The binder covers a patch of a Campylobacter cupin domain protein where mostly nonpolar strand residues lie beside loops bearing aromatic rings, prolines and lysines.

Target sequence: MKICKFNKTHFDNVKADLLYEDSLSKEICISMQKNSTMKEHFAPYPIKVQVLRGNIEFYVEDEKFILSELDMIAVNAKIKHSLKANEDSIIRLTLSLNDTISRVKEVLDK

Starting minibinder, 80 residues: GKPLKPVFTKEEKKEYQEIYDKIDIENMTPQEKKLMEAYGEVQFWAAFGDNPEAQKKLKEAQKKLKKEVKKYKAEKAKSQ

This is the structural model for those sequences.
């Protein structure tokens, strides 16, 4: 068991901190200063992007989504996306490195 | 800051995309997982632009990816 803390108080452009990692996933804290951006990119794994504080613009497949505090967007692997922070923002990024949820369900469903 | 170089050459981009398209993300070998992890690190750090700390991480990830691609190609040639 490990406690991951996403309590950032200083915002300077875009910073990333790896808070937790095992063979199944990574948990990353991204802090974004107001008006900072992450350029268009994609992940080779499925990701979940949750706003813990602040407000971001999330651009995917030529669509713009406004994510407010506590909102989450799930993005499949290989889908290009970019971000802009409308406020100083704290983001939880979860990368699923292995599909173990299906394995856990198989065990539990017996 | 310094002008940014492309993350991949045109040849690397094509090659890595072809490899990536062949890998079954839901059923990866341990070697494929290491390759995909390195690929993800490159993509992630590239999104930070000219940030000096991110550029260092990007270079490290690029080296790791090249090594993993070499291993992957060697293993595929052996299996073939």
């Amino acid at each position: 068991m490990k406690i991951c803390k996403f309590n950032k108080t200083h915002f300077d452009n875009v910073k990333a901190d790896l808070l937790y990692e095992d063979s199944l996933s990574k948990e990353i804290c991204i802090s974004m200063q107001k008006n900072s951006t992450m350029k268009e990119h994609f992940a080779p794994y499925p990701i979940k992007v949750q706003v813990l504080r602040g407000n971001i613009e999330f651009y995917v497949e030529d669509e713009k989504f406004i994510l407010s505090e506590l909102d989450m967007i799930a993005v499949n692997a290989k889908i290009k996306h970019s971000l802009k922070a409308n406020e100083d923002s704290i983001i939880r990024l979860t990368l699923s490195l292995n599909d173990t949820i299906s394995r856990v369900k198989e065990v539990l469903d017996k | 800051g310094k002008p940014l170089k492309p993350v991949f050459t045109k040849e690397e981009k094509k090659e890595y995309q072809e490899i990536y398209d062949k890998i079954d993300i839901e059923n990866m070998t341990p070697q494929e997982k290491k390759l995909m992890e390195a690929y993800g690190e490159v993509q992630f750090w590239a999104a930070f632009g000219d940030n000096p700390e991110a550029q260092k991480k990007l270079k490290e990830a690029q080296k790791k990816l090249k090594k993993e691609v070499k291993k992957y190609k060697a293993e595929k040639a052996k299996s073939q």

All structures and binding effects here are model predictions, and experiments might show something different.

At the start, the binder's second helix lies across the target's strands (V14, A16, I30, M38, L93) and its K39 to P46 loop. The first helix and the loop after it reach target A77 and K78. Each design edits the best one so far, called the reference, and is compared with it.

F44A with F48V compromises predicted affinity. Both edits shrink helix 2 side chains that face the strands: F44 rests on target A16, I30 and L93, and F48 on target V14, K15, A16 and M38. The variant cannot be placed reliably, perhaps because too little nonpolar surface remains to bury.

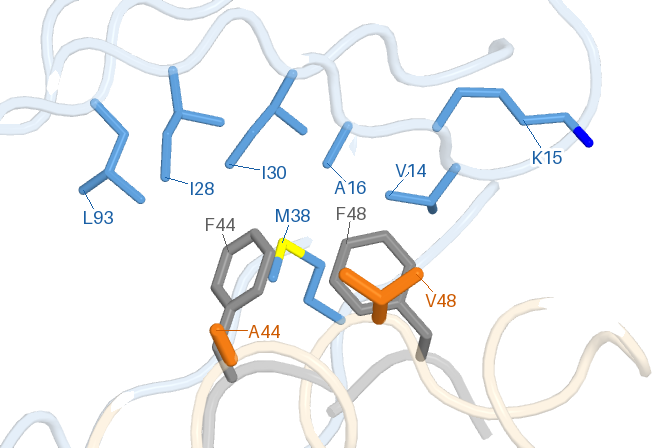
F44A and F48V overlaid on the reference pose near target V14, A16, I30, M38 and L93, with old side chains gray, new ones orange and target residues blue. Here and below, any dashes link polar atoms that lie close in one sampled model; some don't hold up in repeat predictions, and the text doesn't count them.

With M36R and A47L on the binder, predicted binding is down against the reference. In helix 2, M36 touches target P44, while A47 sits against target H41 and forms a backbone-to-backbone hydrogen bond with target K39. No dependable complex emerges. A charge beside the proline or crowding near that hydrogen bond could be responsible.

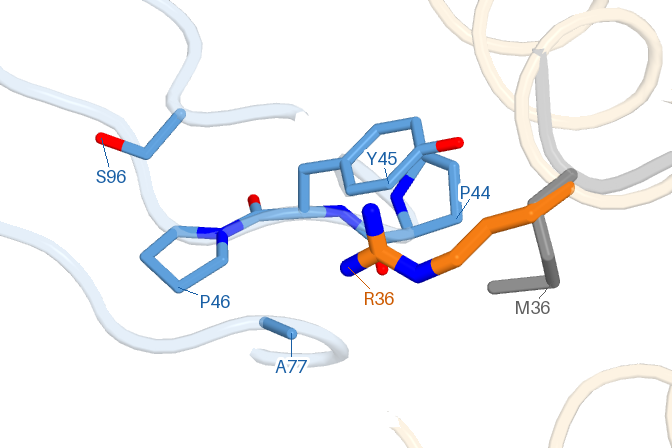
M36R overlaid on the reference pose near target P44, Y45 and P46.

If Y20K and Y39W are made, the binder is expected to bind far worse. Y20 in helix 1 leans on target P44 and K78, and Y39 in helix 2 on target F42. The new arrangement is uncertain. Lysine might repel target K78, or tryptophan might fit poorly, but the effects cannot be separated.

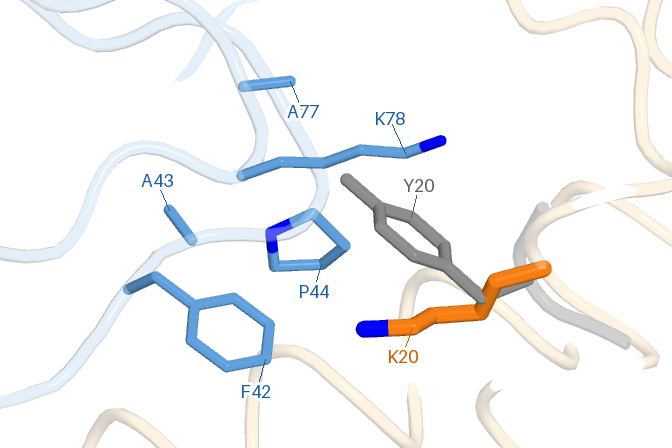
Y20K overlaid on the reference pose near target P44, A77 and K78.

The design with M28K and M36A is predicted to be about as able to bind as the reference. Loop residue M28 lies against target Y45, and M36 against target P44, whereas their replacements only graze those partners. Neither methionine seems essential, but the edits are not kept.

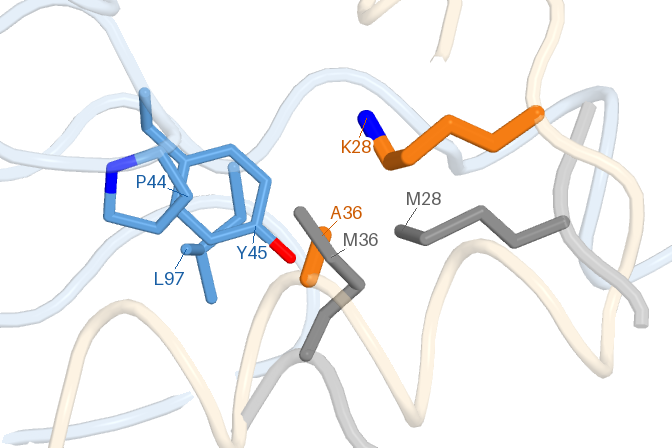
M28K and M36A beside target P44 and Y45.

Relative to the reference, Q43I weakens the modelled association. Q43 in helix 2 nestles against target F42, and with isoleucine the binder finds no clear position. A side chain that branches next to the backbone may fit less well than slender, polar glutamine.

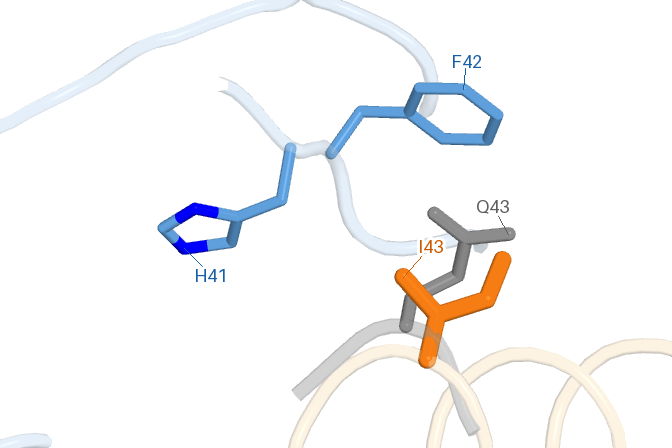
Q43I beside target H41 and F42.

Predicted affinity for Y16F with F48M is essentially unaltered. Position 16 in helix 1 has no lasting target contact with either ring. M48 covers target V14, K15, A16 and M38 as F48 does, suggesting that a sizeable nonpolar group suffices there without being aromatic.

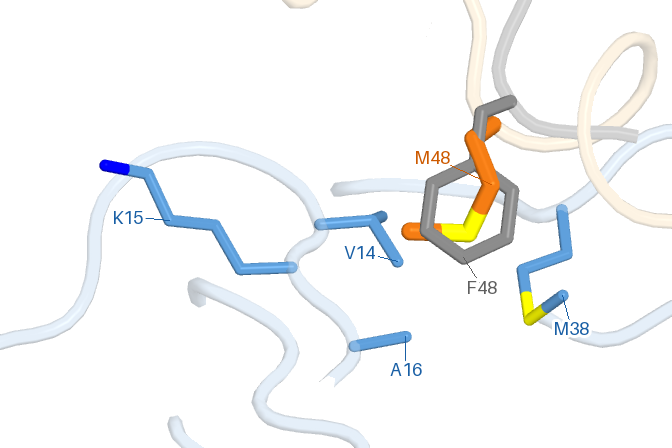
F48M beside target V14, K15, A16 and M38.

With Q43V on the binder, computed binding is down. Glutamine's contact with target F42 gives way to an uncertain placement. Valine is smaller than isoleucine but also branched and nonpolar, so size alone seems an unlikely explanation.

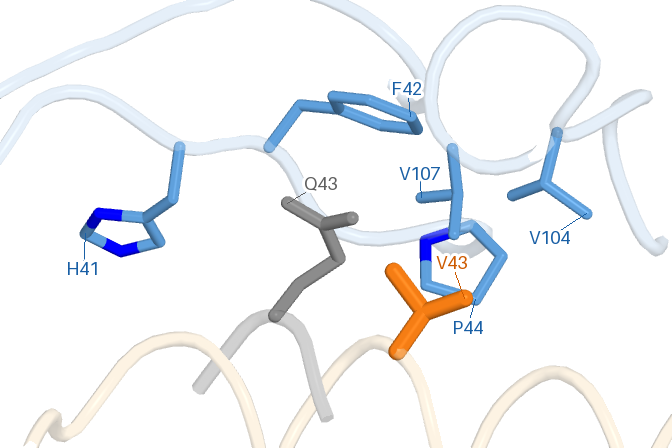
Q43V beside target H41, F42 and P44.

If Y20E and Q43F are made, the binder is predicted to bind worse. This removes both the tyrosine on target P44 and K78 and the glutamine on target F42. An acid near a lysine and a ring near a ring sound attractive, yet no convincing complex forms.

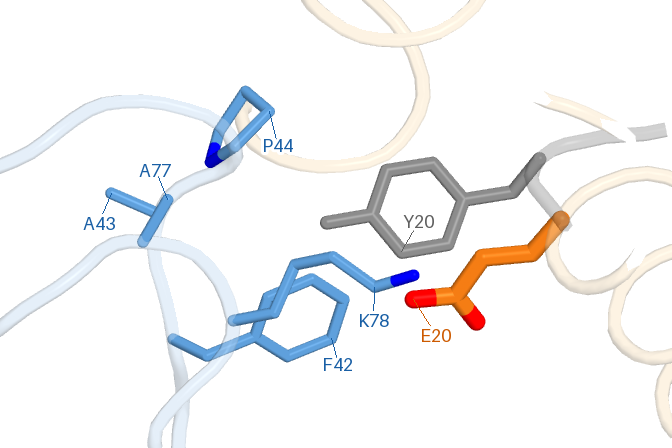
Y20E beside target P44, A77 and K78.

Q43W with G49D is expected to leave the binder less able to bind. It puts a bulky ring where glutamine meets target F42, and an acid where a loop glycine brushes target K39. The resulting contacts are unresolved. Either losing glutamine or restricting the loop's flexibility could matter.

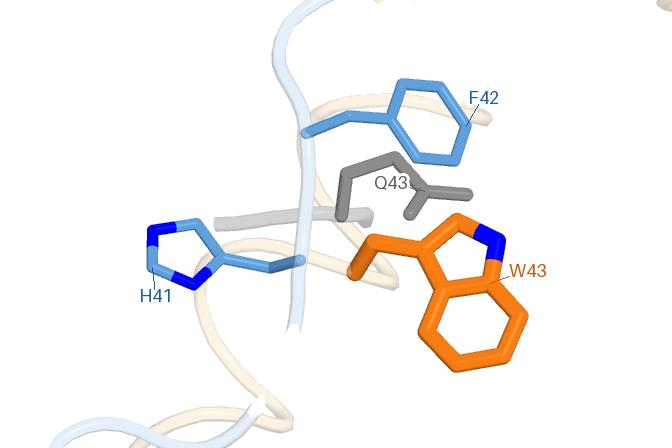
Q43W beside target H41 and F42.

Relative to the reference, still the starting design, Y20S with E37D greatly strengthens the predicted association. E37 in helix 2 forms a salt bridge with target K26 but lies near the like charge of target E21. The shorter D37 instead rests against target Y45 and hydrogen-bonds to it, and binder K33 gains a hydrogen bond to the same tyrosine. Position 20 trades its packing on target P44 and K78 for a backbone hydrogen bond to K78.

Smaller side chains may let the binder settle against these loops with less repulsion, although neither edit is tested alone. Both carry forward in the new reference.

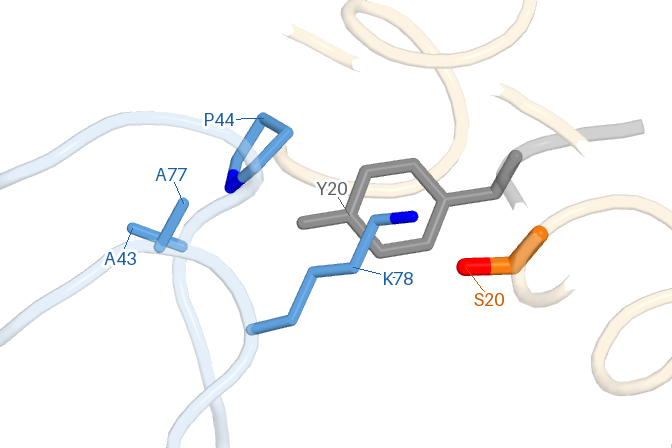
Y20S beside target P44, A77 and K78.

Predicted affinity for F44W is improved. In the reference, F44 touches target A16, I30 and M38, while W44 touches A16 and L93. Binder Q43 gains contact with target H41 and a hydrogen bond to the backbone of target F42. Binder W45, A47 and F48 lose their packing on target A16, K39 and K15, respectively. The larger ring may reseat helix 2 in a way that outweighs those losses. This design becomes the reference.

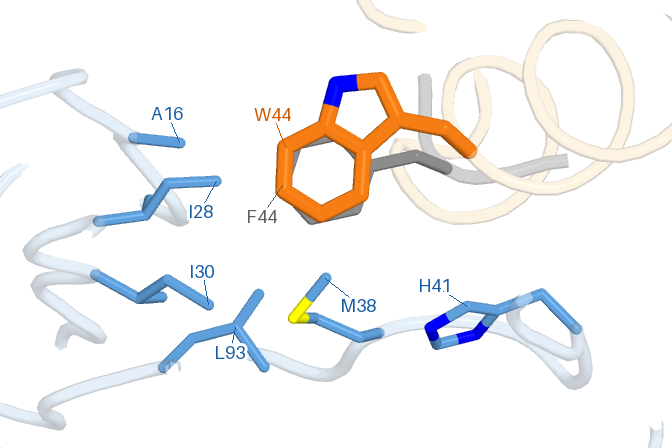
F44W beside target A16, I30, M38 and L93.

With Q17D on the binder, predicted binding is roughly flat. Q17 in helix 1 scarcely reaches target K80, whereas D17 forms a salt bridge with it. Surface ion pairs often repay little more than the cost of shedding water, which may apply here. The edit is not kept.

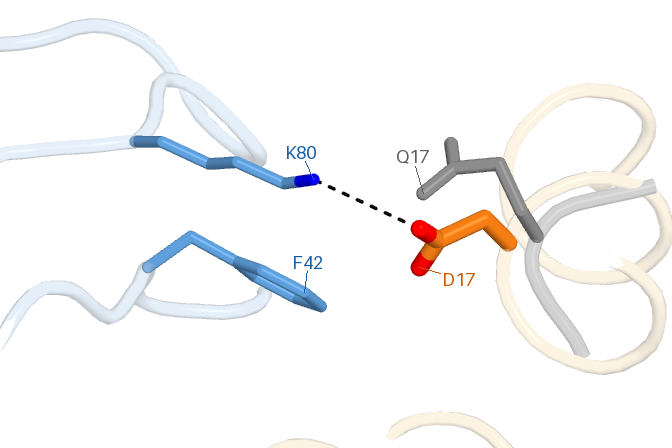
Q17D beside target F42 and K80.

If E26L and Q43F are made, the binder is expected to bind far worse. F43 still contacts target H41 and F42 and adds K80, but cannot make glutamine's hydrogen bond to the target backbone. In the binder's loop, E26 skims target N98 and T100, while L26 lies on target D99, and neighbouring I25 loses a backbone hydrogen bond to target N98. Binder W44 picks up target I30 and M38, so the added packing apparently fails to offset the lost hydrogen bonds.

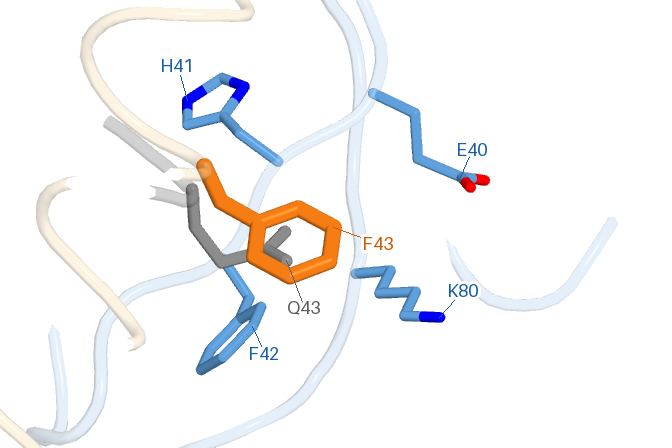
Q43F beside target H41, F42 and K80.

K13E with M36L is predicted to leave the binder better able to bind. K13 in helix 1 sits near the positive charge of target K80, whereas E13 has no persistent target contact. L36 keeps methionine's contact with target P44 and also reaches target K78. Relief of repulsion, snugger packing or both may account for the gain. Both edits join the reference.

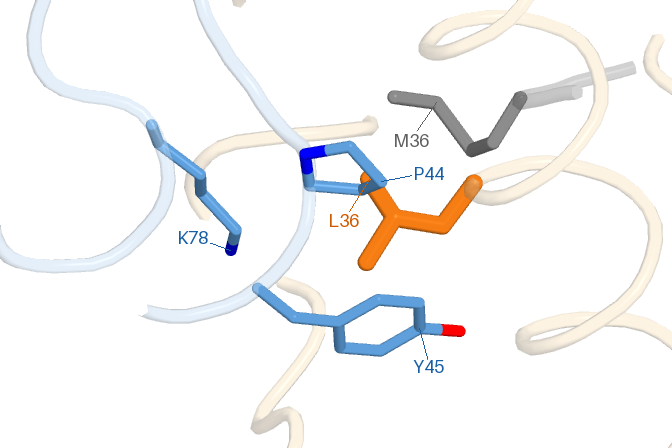
M36L beside target P44, Y45 and K78.

Relative to the reference, Q17D with K66E hardly alters the modelled association. Q17 only brushes target F42, while in the variant both D17 and binder E13 form salt bridges with target K80. Position 66 in helix 3 has no steady target contact before or after. Again, pairing with that lysine brings no evident benefit.

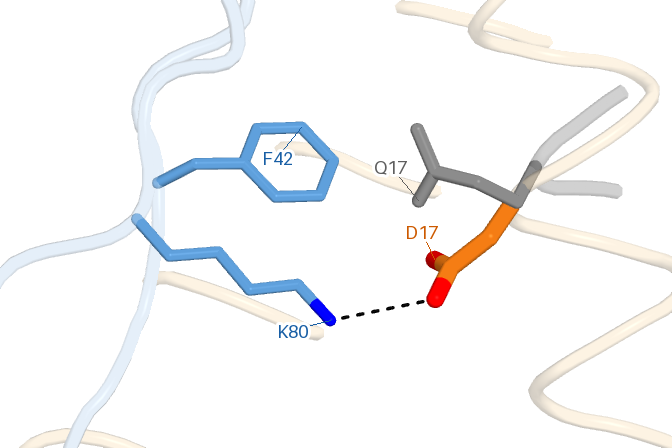
Q17D beside target F42 and K80.

Computed affinity for S20A with S79A is about unchanged, and the reference stands. A20 retains the backbone hydrogen bond to target K78, suggesting that serine's hydroxyl is dispensable. Position 79, at the end of helix 3, engages the target in neither form.

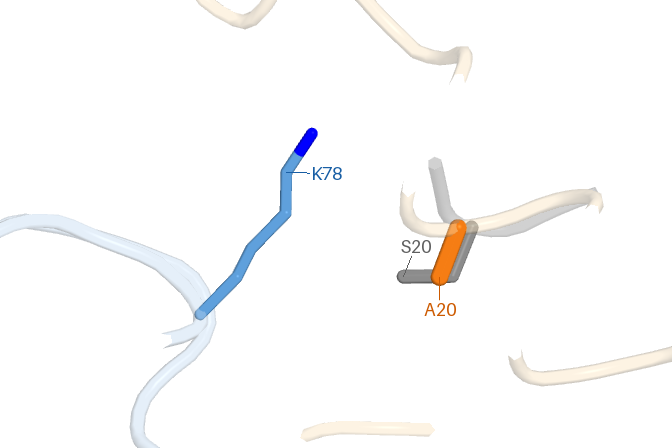
S20A beside target K78.

With I25V and W44V on the binder, predicted binding is sharply down. Loop residue I25 only lightly touches target P44, P46, A77 and K78, whereas W44 presses on target A16 and L93. The variant has no trustworthy placement. Losing the large ring is the likelier cause, consistent with the design containing F44A, though neither isolates position 44.

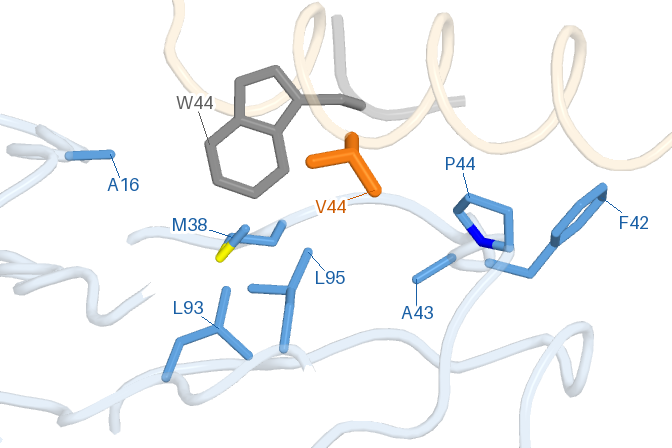
W44V beside target A16, M38 and L93.

The best design overall carries K13E, Y20S, M36L, E37D and F44W. It forms a confidently modelled interface and is predicted to bind far better than the start.

Final sequence: GKPLKPVFTKEEEKEYQEISDKIDIENMTPQEKKLLDAYGEVQWWAAFGDNPEAQKKLKEAQKKLKKEVKKYKAEKAKSQ

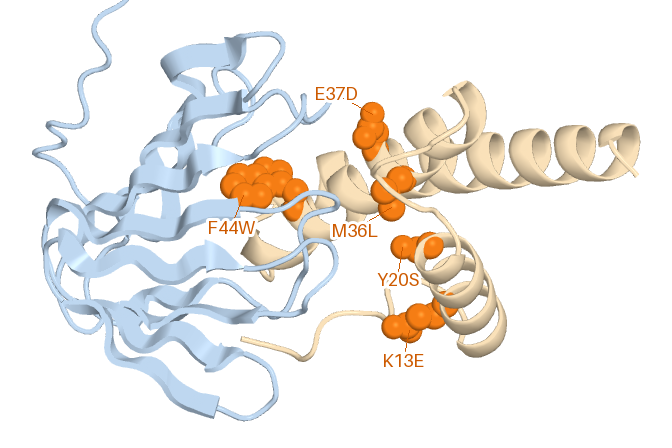
The final complex, with the target pale blue, the binder pale orange and side chains that differ from the start as orange spheres.

The predictions favor a binder whose second helix brings large nonpolar groups to the target's strands. Tryptophan is preferred to phenylalanine at binder position 44, over target A16 and L93, while phenylalanine or methionine serves at 48, over target V14, A16 and M38.

Along the target's loops, they favor packing combined with hydrogen bonds: binder Q43 bonded to the backbone of target F42, A47 to the backbone of target K39, and D37 to target Y45. Binder Y39 covers target F42, L36 covers target P44 and K78, and a small serine or alanine at 20 accommodates a backbone bond to target K78. Several of these preferences rest on paired edits.

The predictions argue against shrinking binder position 44, replacing Q43 with a branched or aromatic nonpolar residue, and possibly placing positive charge near target K78 or K80. Added salt bridges to target K80 offer little predicted gain.